Interviewer: The target is a DUF2344 domain-containing protein from Acidaminococcaceae: MMKLRMQITKDKDIRFISHLEYVRTIGRAIRRAKLPAAYSEGFNPHLKFSLASALGVGVVSYTEFVEIELAEPMEVEKAALALDAALPRGIRVLAADAVDTHHAALMSQAAGASYRVTLPYSKDVSAAVAEFNAAPELLFKKAAPKTKAKFKEIDVKFYIPQLTAEQTETETIFSFDCKITPTGSMKAVDLLNALNEQYGLALPVEMADIERLRLYRNNKNGKPIPMLNSDAVTLG

The starting nanobody, numbered sequentially rather than by an antibody scheme, is: QLQLVESGGGLVQAGGSMRLSCAASGSIFAEDMGWHRQAPGKQRELVAAIYGGDTDYDDSVKGRFTISRDNTKNTVYLQMNSLKVEDTAVYYCARYDGNPFDPDYWGQGTQVTVSS

The two are predicted to dock like this:
Amino acid sequence: MMKLRMQITKDKDIRFISHLEYVRTIGRAIRRAKLPAAYSEGFNPHLKFSLASALGVGVVSYTEFVEIELAEPMEVEKAALALDAALPRGIRVLAADAVDTHHAALMSQAAGASYRVTLPYSKDVSAAVAEFNAAPELLFKKAAPKTKAKFKEIDVKFYIPQLTAEQTETETIFSFDCKITPTGSMKAVDLLNALNEQYGLALPVEMADIERLRLYRNNKNGKPIPMLNSDAVTLG
Amino acid sequence: QLQLVESGGGLVQAGGSMRLSCAASGSIFAEDMGWHRQAPGKQRELVAAIYGGDTDYDDSVKGRFTISRDNTKNTVYLQMNSLKVEDTAVYYCARYDGNPFDPDYWGQGTQVTVSS
């Protein structure tokens, strides 16, 4: 028995598919690639694979991770090439590694992500960013009309303690890290809405290009490290 | 061993509403949870999933069903509105480990019957 961890993409052409459809597409590709994948037990067996974290609708990423259980060993590069060839346009395999079968589940290892958000210029954000970075908290009420409370209150600063911005004549570019916790993570659009509400920035949220640039785990000391080891195979 | 216990099922008139609850036992604080259903003579199918701060639904229930959770009670809910006779099924709570189509834990199920 062998586990493979692969770095895969969700590019701009497919950024609006749901996470369920993304997972379904990967499963179909694993079958098409004829990898010797393990299956669950029971009347309706399913492929044994998992993703490190859900990716929001509309978010582009070159740093998603899937872990695939194999019933029989296979050379890592051969498996990566086979899966890459079987995946549709918009999902590429960029790197792969064999991982210890006794490791914690892939989802439990994800600790944070780095994001870049690009928007058309609307107004100078420098004062708002400085205030955000200095604030100890920023409470944001997110509508949750189908819950008991009808809204959910989130401390934005818990998930996103710092953010930076670069502005040109035509664009505003935000960069930040966001925590991933067992109870969830925060969406980039929720940050933008919170900034609009708190600071009156009039950011055109519907026009945001959102990229997830990194997905990482932590070492024993709590410091970010890559999801793949340094000896991972890269595909050219 | 993780146990998932569903409650809230029963008989309801078409057009009515019902809320299902799923309590997780032990120390499980499942981030990725969902509801599946099995109608008579059909395979079990995903209805709704909650993961990573996001939710997703089968097309047949979008706009009518809402999955949610209460972290303080370690409980997942399925609010079902505008119920139809074809929603009649045994509903199962499930926990996922990174793949909502391959749950690693299931509840025992609760019957929902929608009468015309």

Designer: Every structure and outcome here comes from computation, not from measurement.

Interviewer: Would F101W, in the binder's CDR3, be a step backward?

Designer: The starting design has no reliable placement on the target, so F101's partners are unknown. Yes, predicted binding worsens. The tryptophan variant can't be placed either, so contacts offer no explanation.

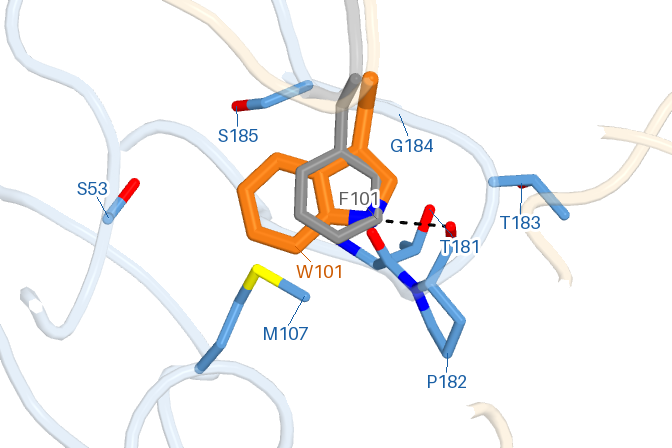
F101W, with the old side chain in gray overlaid on the new in orange, and target residues including M107, P182 and T183 in blue. The close-ups each come from a single predicted structure, whose polar contacts are dashed; only those that persist from model to model count as bonds in the text.

Interviewer: Can the P100A variant, also in CDR3, be expected to out-bind the parent?

Designer: No, it is predicted to fall short. Its position is uncertain too. Proline restricts the backbone, so alanine may loosen the loop.

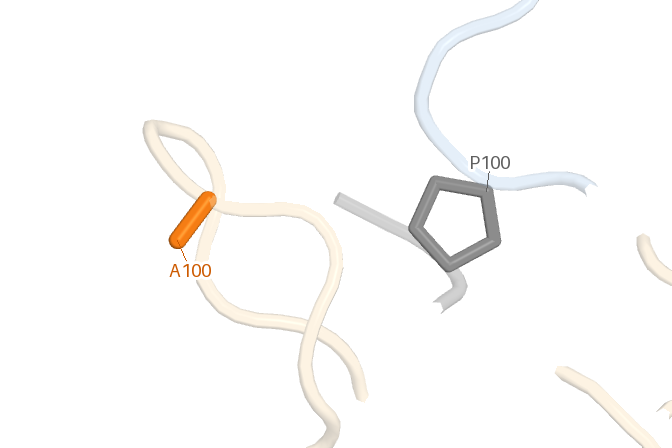
P100A, with the old binder overlaid on the new pose.

Interviewer: Is the interaction likely to be reinforced by A49D, in CDR2?

Designer: No, it is expected to be undermined. There are no trustworthy contacts to say why, and the starting design remains the parent.

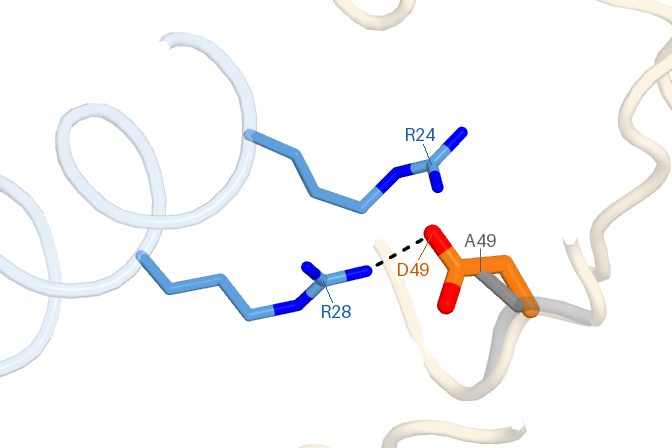
A49D in overlay, with target R24 and R28.

Interviewer: Does A30G/D97G, in CDR1 and CDR3, cost us anything?

Designer: No, it gains predicted binding and becomes the parent. A credible pose appears, with binder G30 grazing target P182, T183 and G184, and binder G97 grazing target S50 and M107. With contacts so light, glycine may help by letting the loops settle, but neither substitution can be credited alone.

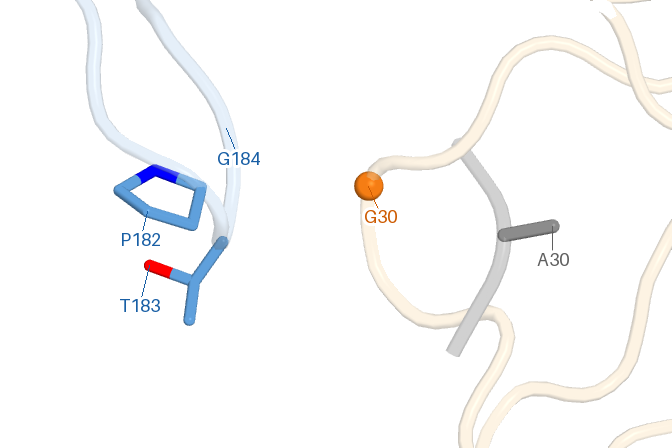
A30G in overlay, with target P182, T183 and G184.

Interviewer: Relative to this parent, would D56L/D102Q be expected to raise or lower binding?

Designer: In CDR2, D56 hydrogen-bonds to target S18 and the backbone of L20, and rests against L20. In CDR3, D102 lies against target H46 and forms a salt bridge with K48. Binding is predicted to be much weaker, with no dependable pose. Leucine can't make those hydrogen bonds and glutamine lacks the charge, so either could be responsible.

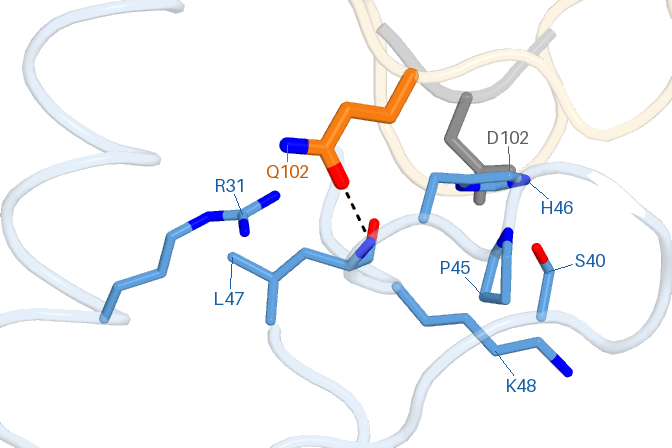
D102Q, with target residues including H46, L47 and K48.

Interviewer: How's predicted binding affected by G97F/D102Q?

Designer: This replaces the glycine near target S50 and M107, along with the acid paired with target K48. Binding is affected negatively in the prediction, though less severely than with the previous pair, and the placement becomes uncertain. Lost charge or crowding by phenylalanine could explain it.

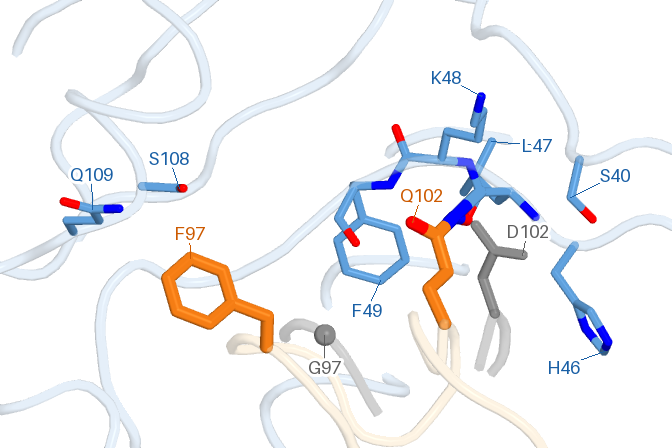
G97F/D102Q, with target residues including H46, K48, S108 and Q109.

Interviewer: Would D102T alone be a step backward?

Designer: It isolates the residue touching target H46 and K48. Yes, predicted binding worsens greatly, and no clear pose remains. Threonine is polar but neutral and branched, which suggests that this site needs aspartate's charge or shape, and that polarity isn't enough.

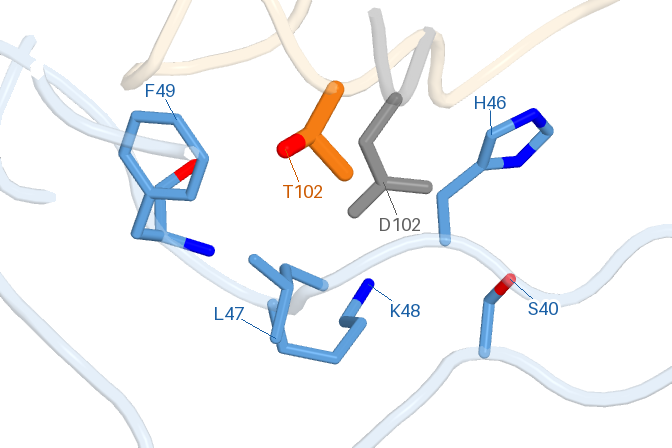
D102T laid onto the parent's pose, with target residues including H46, K48 and F49.

Interviewer: Can G53D, in CDR2, be expected to out-bind the parent?

Designer: The glycine only brushes target K187. Yes, the variant is predicted to bind better, and it is carried forward. Binder D53 forms salt bridges with K142 and K152 on the target's strands. These probably outweigh both the like charge of nearby target D190 and the loss of binder D32's packing against target M107.

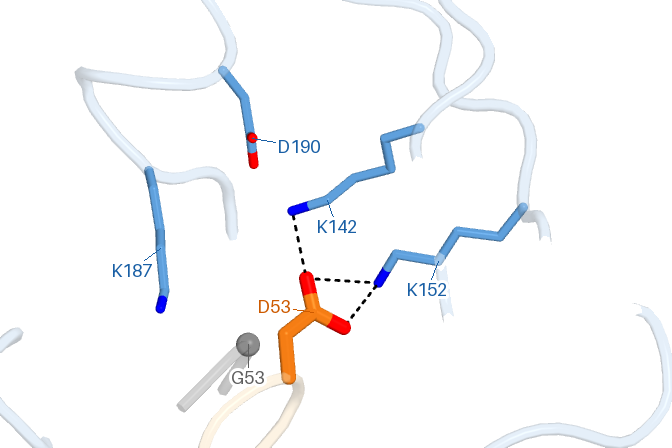
G53D, with target K142, K152, K187 and D190.

Interviewer: Is the interaction likely to be reinforced by G98Y?

Designer: G98, in CDR3, makes a backbone-to-backbone hydrogen bond with L51 on a target strand. No, the modelled interaction is badly undermined, and the binder has no convincing placement. Such backbone pairing needs a close approach, which a bulky ring may prevent.

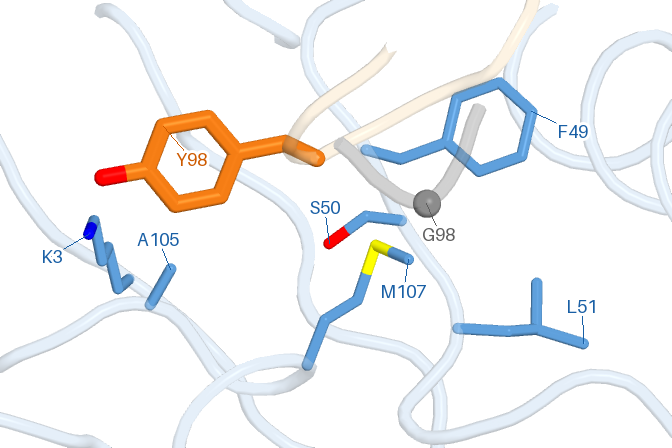
G98Y, with target residues including F49, S50, L51 and M107.

Interviewer: Does D32T/D102I cost us anything?

Designer: D32, in CDR1, now only skims target M107, while binder D102 sits against target H46 and K48 and keeps its salt bridge. Yes, much of the predicted binding is lost, along with a reliable pose. Isoleucine can't pair with lysine, which fits the D102T result, although D32T may contribute.

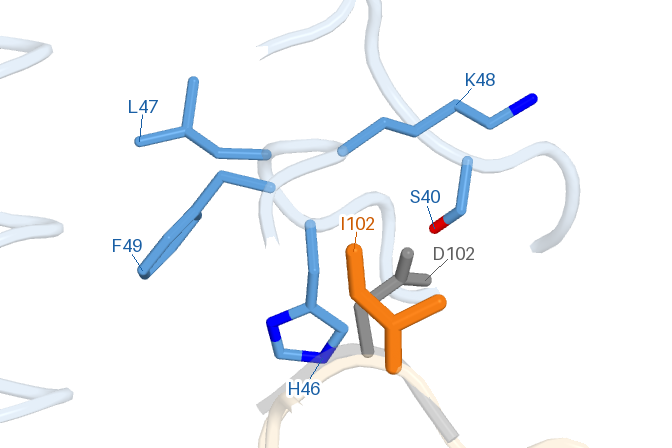
D102I, with target residues including S40, H46 and K48.

Interviewer: Would D53G/D102V be expected to raise or lower binding?

Designer: Binder D53 pairs with target K142 and K152, and binder D102 with target K48. Binding is expected to drop sharply, and the pose is unresolved. Removing salt bridges at two separate patches is the likely cause. An earlier parent held its pose with G53, so that reversal alone probably doesn't explain it.

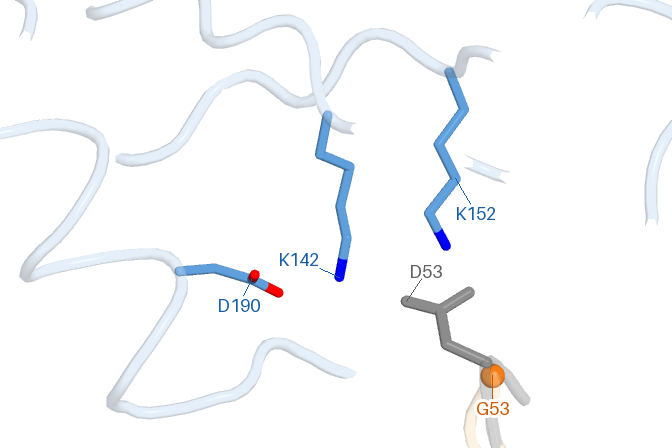
D53G laid onto the parent's pose, with target K142, K152 and D190.

Interviewer: How's modelled binding affected by F29S, in CDR1?

Designer: The phenylalanine leans on target T183. Predicted binding is affected positively, and this variant becomes the parent. Serine makes only glancing contact with target P182 and T183, so new contacts don't explain the gain. A small polar residue may simply suit this spot beside a target loop better than a large hydrophobic ring.

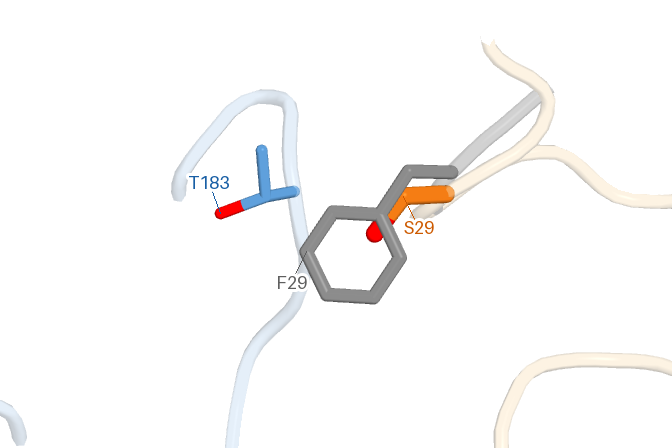
F29S, with target T183.

Interviewer: Would G97D/F101Y be a step backward?

Designer: Binder G97 lightly touches target S50 and M107. Binder F101 nestles against L20, V23 and R24 on a target helix, while its backbone hydrogen-bonds to target H46. No, it is a predicted step forward, and both substitutions are kept.

Y101 retains the contacts with target V23, R24 and H46, and adds hydrogen bonds to R24 and the backbone of L20. The restored D97 just reaches target S50, A105 and M107. Tyrosine's hydroxyl is a plausible source of the gain, but the two substitutions aren't separated.

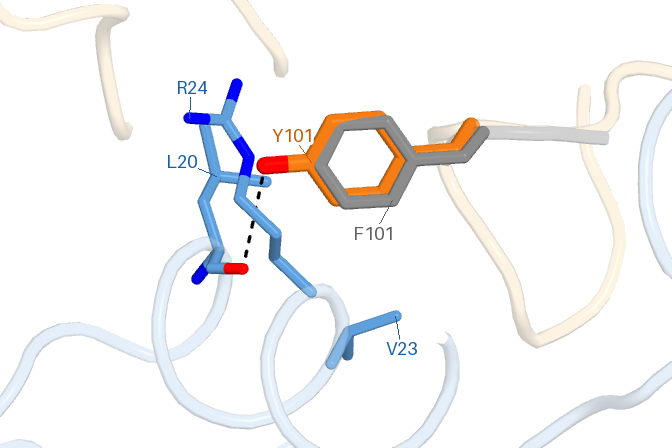
F101Y, with target L20, V23 and R24.

Interviewer: Can D54Y, in CDR2, be expected to out-bind that parent?

Designer: The aspartate forms a salt bridge with target K187. No, the variant is predicted to fall far short. Tyrosine lies against target G56 and K187, but the charge pairing is gone. Elsewhere, binder S68 loses its packing with target K146, as does binder D102 with target H46. The ring seems a poor trade for the salt bridge and may shift the binder.

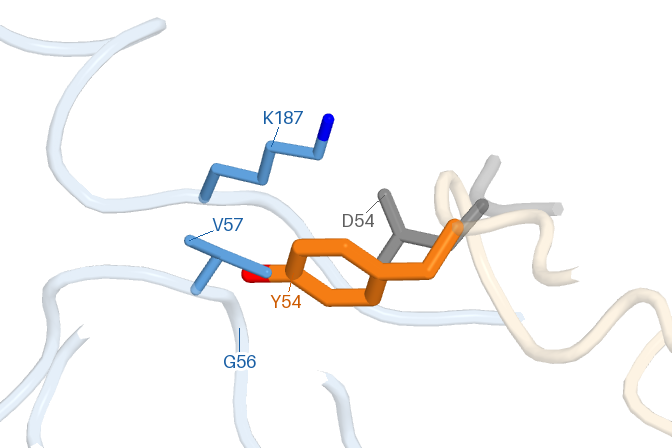
D54Y, with target G56, V57 and K187.

Interviewer: Is the interaction likely to be reinforced by D32Y/D56Y?

Designer: Binder D32 has marginal contact with target M107, and binder D56 rests on target L20 and hydrogen-bonds to its backbone. No, it is expected to be severely undermined, with no settled pose. Two large rings may crowd the interface, or the hydrogen bond may be missed. Neither position is changed alone, so the cause stays open.

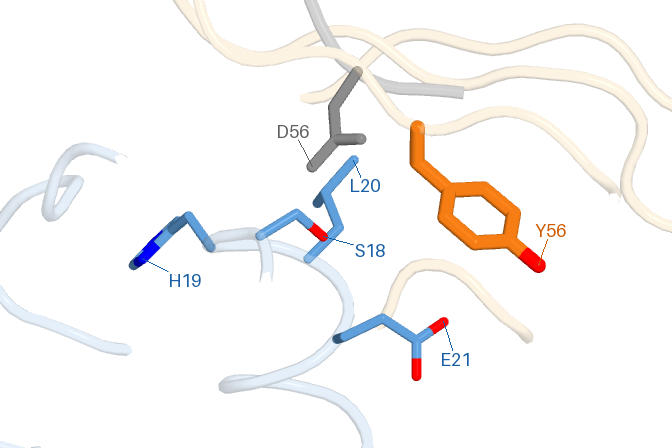
D56Y, with target S18, H19, L20 and E21.

Interviewer: Which design ranks best overall?

Designer: The one carrying F29S/A30G/G53D/F101Y, with position 97 back at its starting aspartate: QLQLVESGGGLVQAGGSMRLSCAASGSISGEDMGWHRQAPGKQRELVAAIYGDDTDYDDSVKGRFTISRDNTKNTVYLQMNSLKVEDTAVYYCARYDGNPYDPDYWGQGTQVTVSS

It is predicted to bind far better than the start, with moderate confidence in its interface.

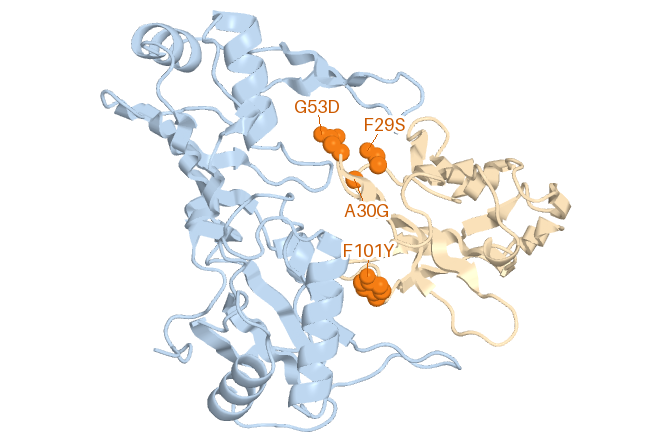
The whole final complex, with the target pale blue, the binder pale orange and side chains that differ from the start as orange spheres.

Interviewer: What does this target want from a binder?

Designer: The predictions favor acids facing its lysines: binder D53 with target K142 and K152, binder D54 with target K187, and binder D102 with target K48. Single substitutions support all three.

They also favor a close-fitting CDR3. Binder G98 and N99 hydrogen-bond to the target strand's backbone at L51 and F49, respectively. Binder P100 and Y101 cover the target helix around L20, V23 and R24, where an aromatic ring that can also hydrogen-bond appears suitable. Around these, binder L46 and D56 meet target L20, binder Y51 meets target H19 and A54, and binder T55, T66, S68 and R69 meet target K146. Small residues seem suited to binder positions 29 and 30, though only 29 is changed alone.

The predictions argue against neutralizing the paired acids or putting a bulky ring at binder position 98. Less directly, they also discourage replacing binder D56 with a large hydrophobic or aromatic side chain.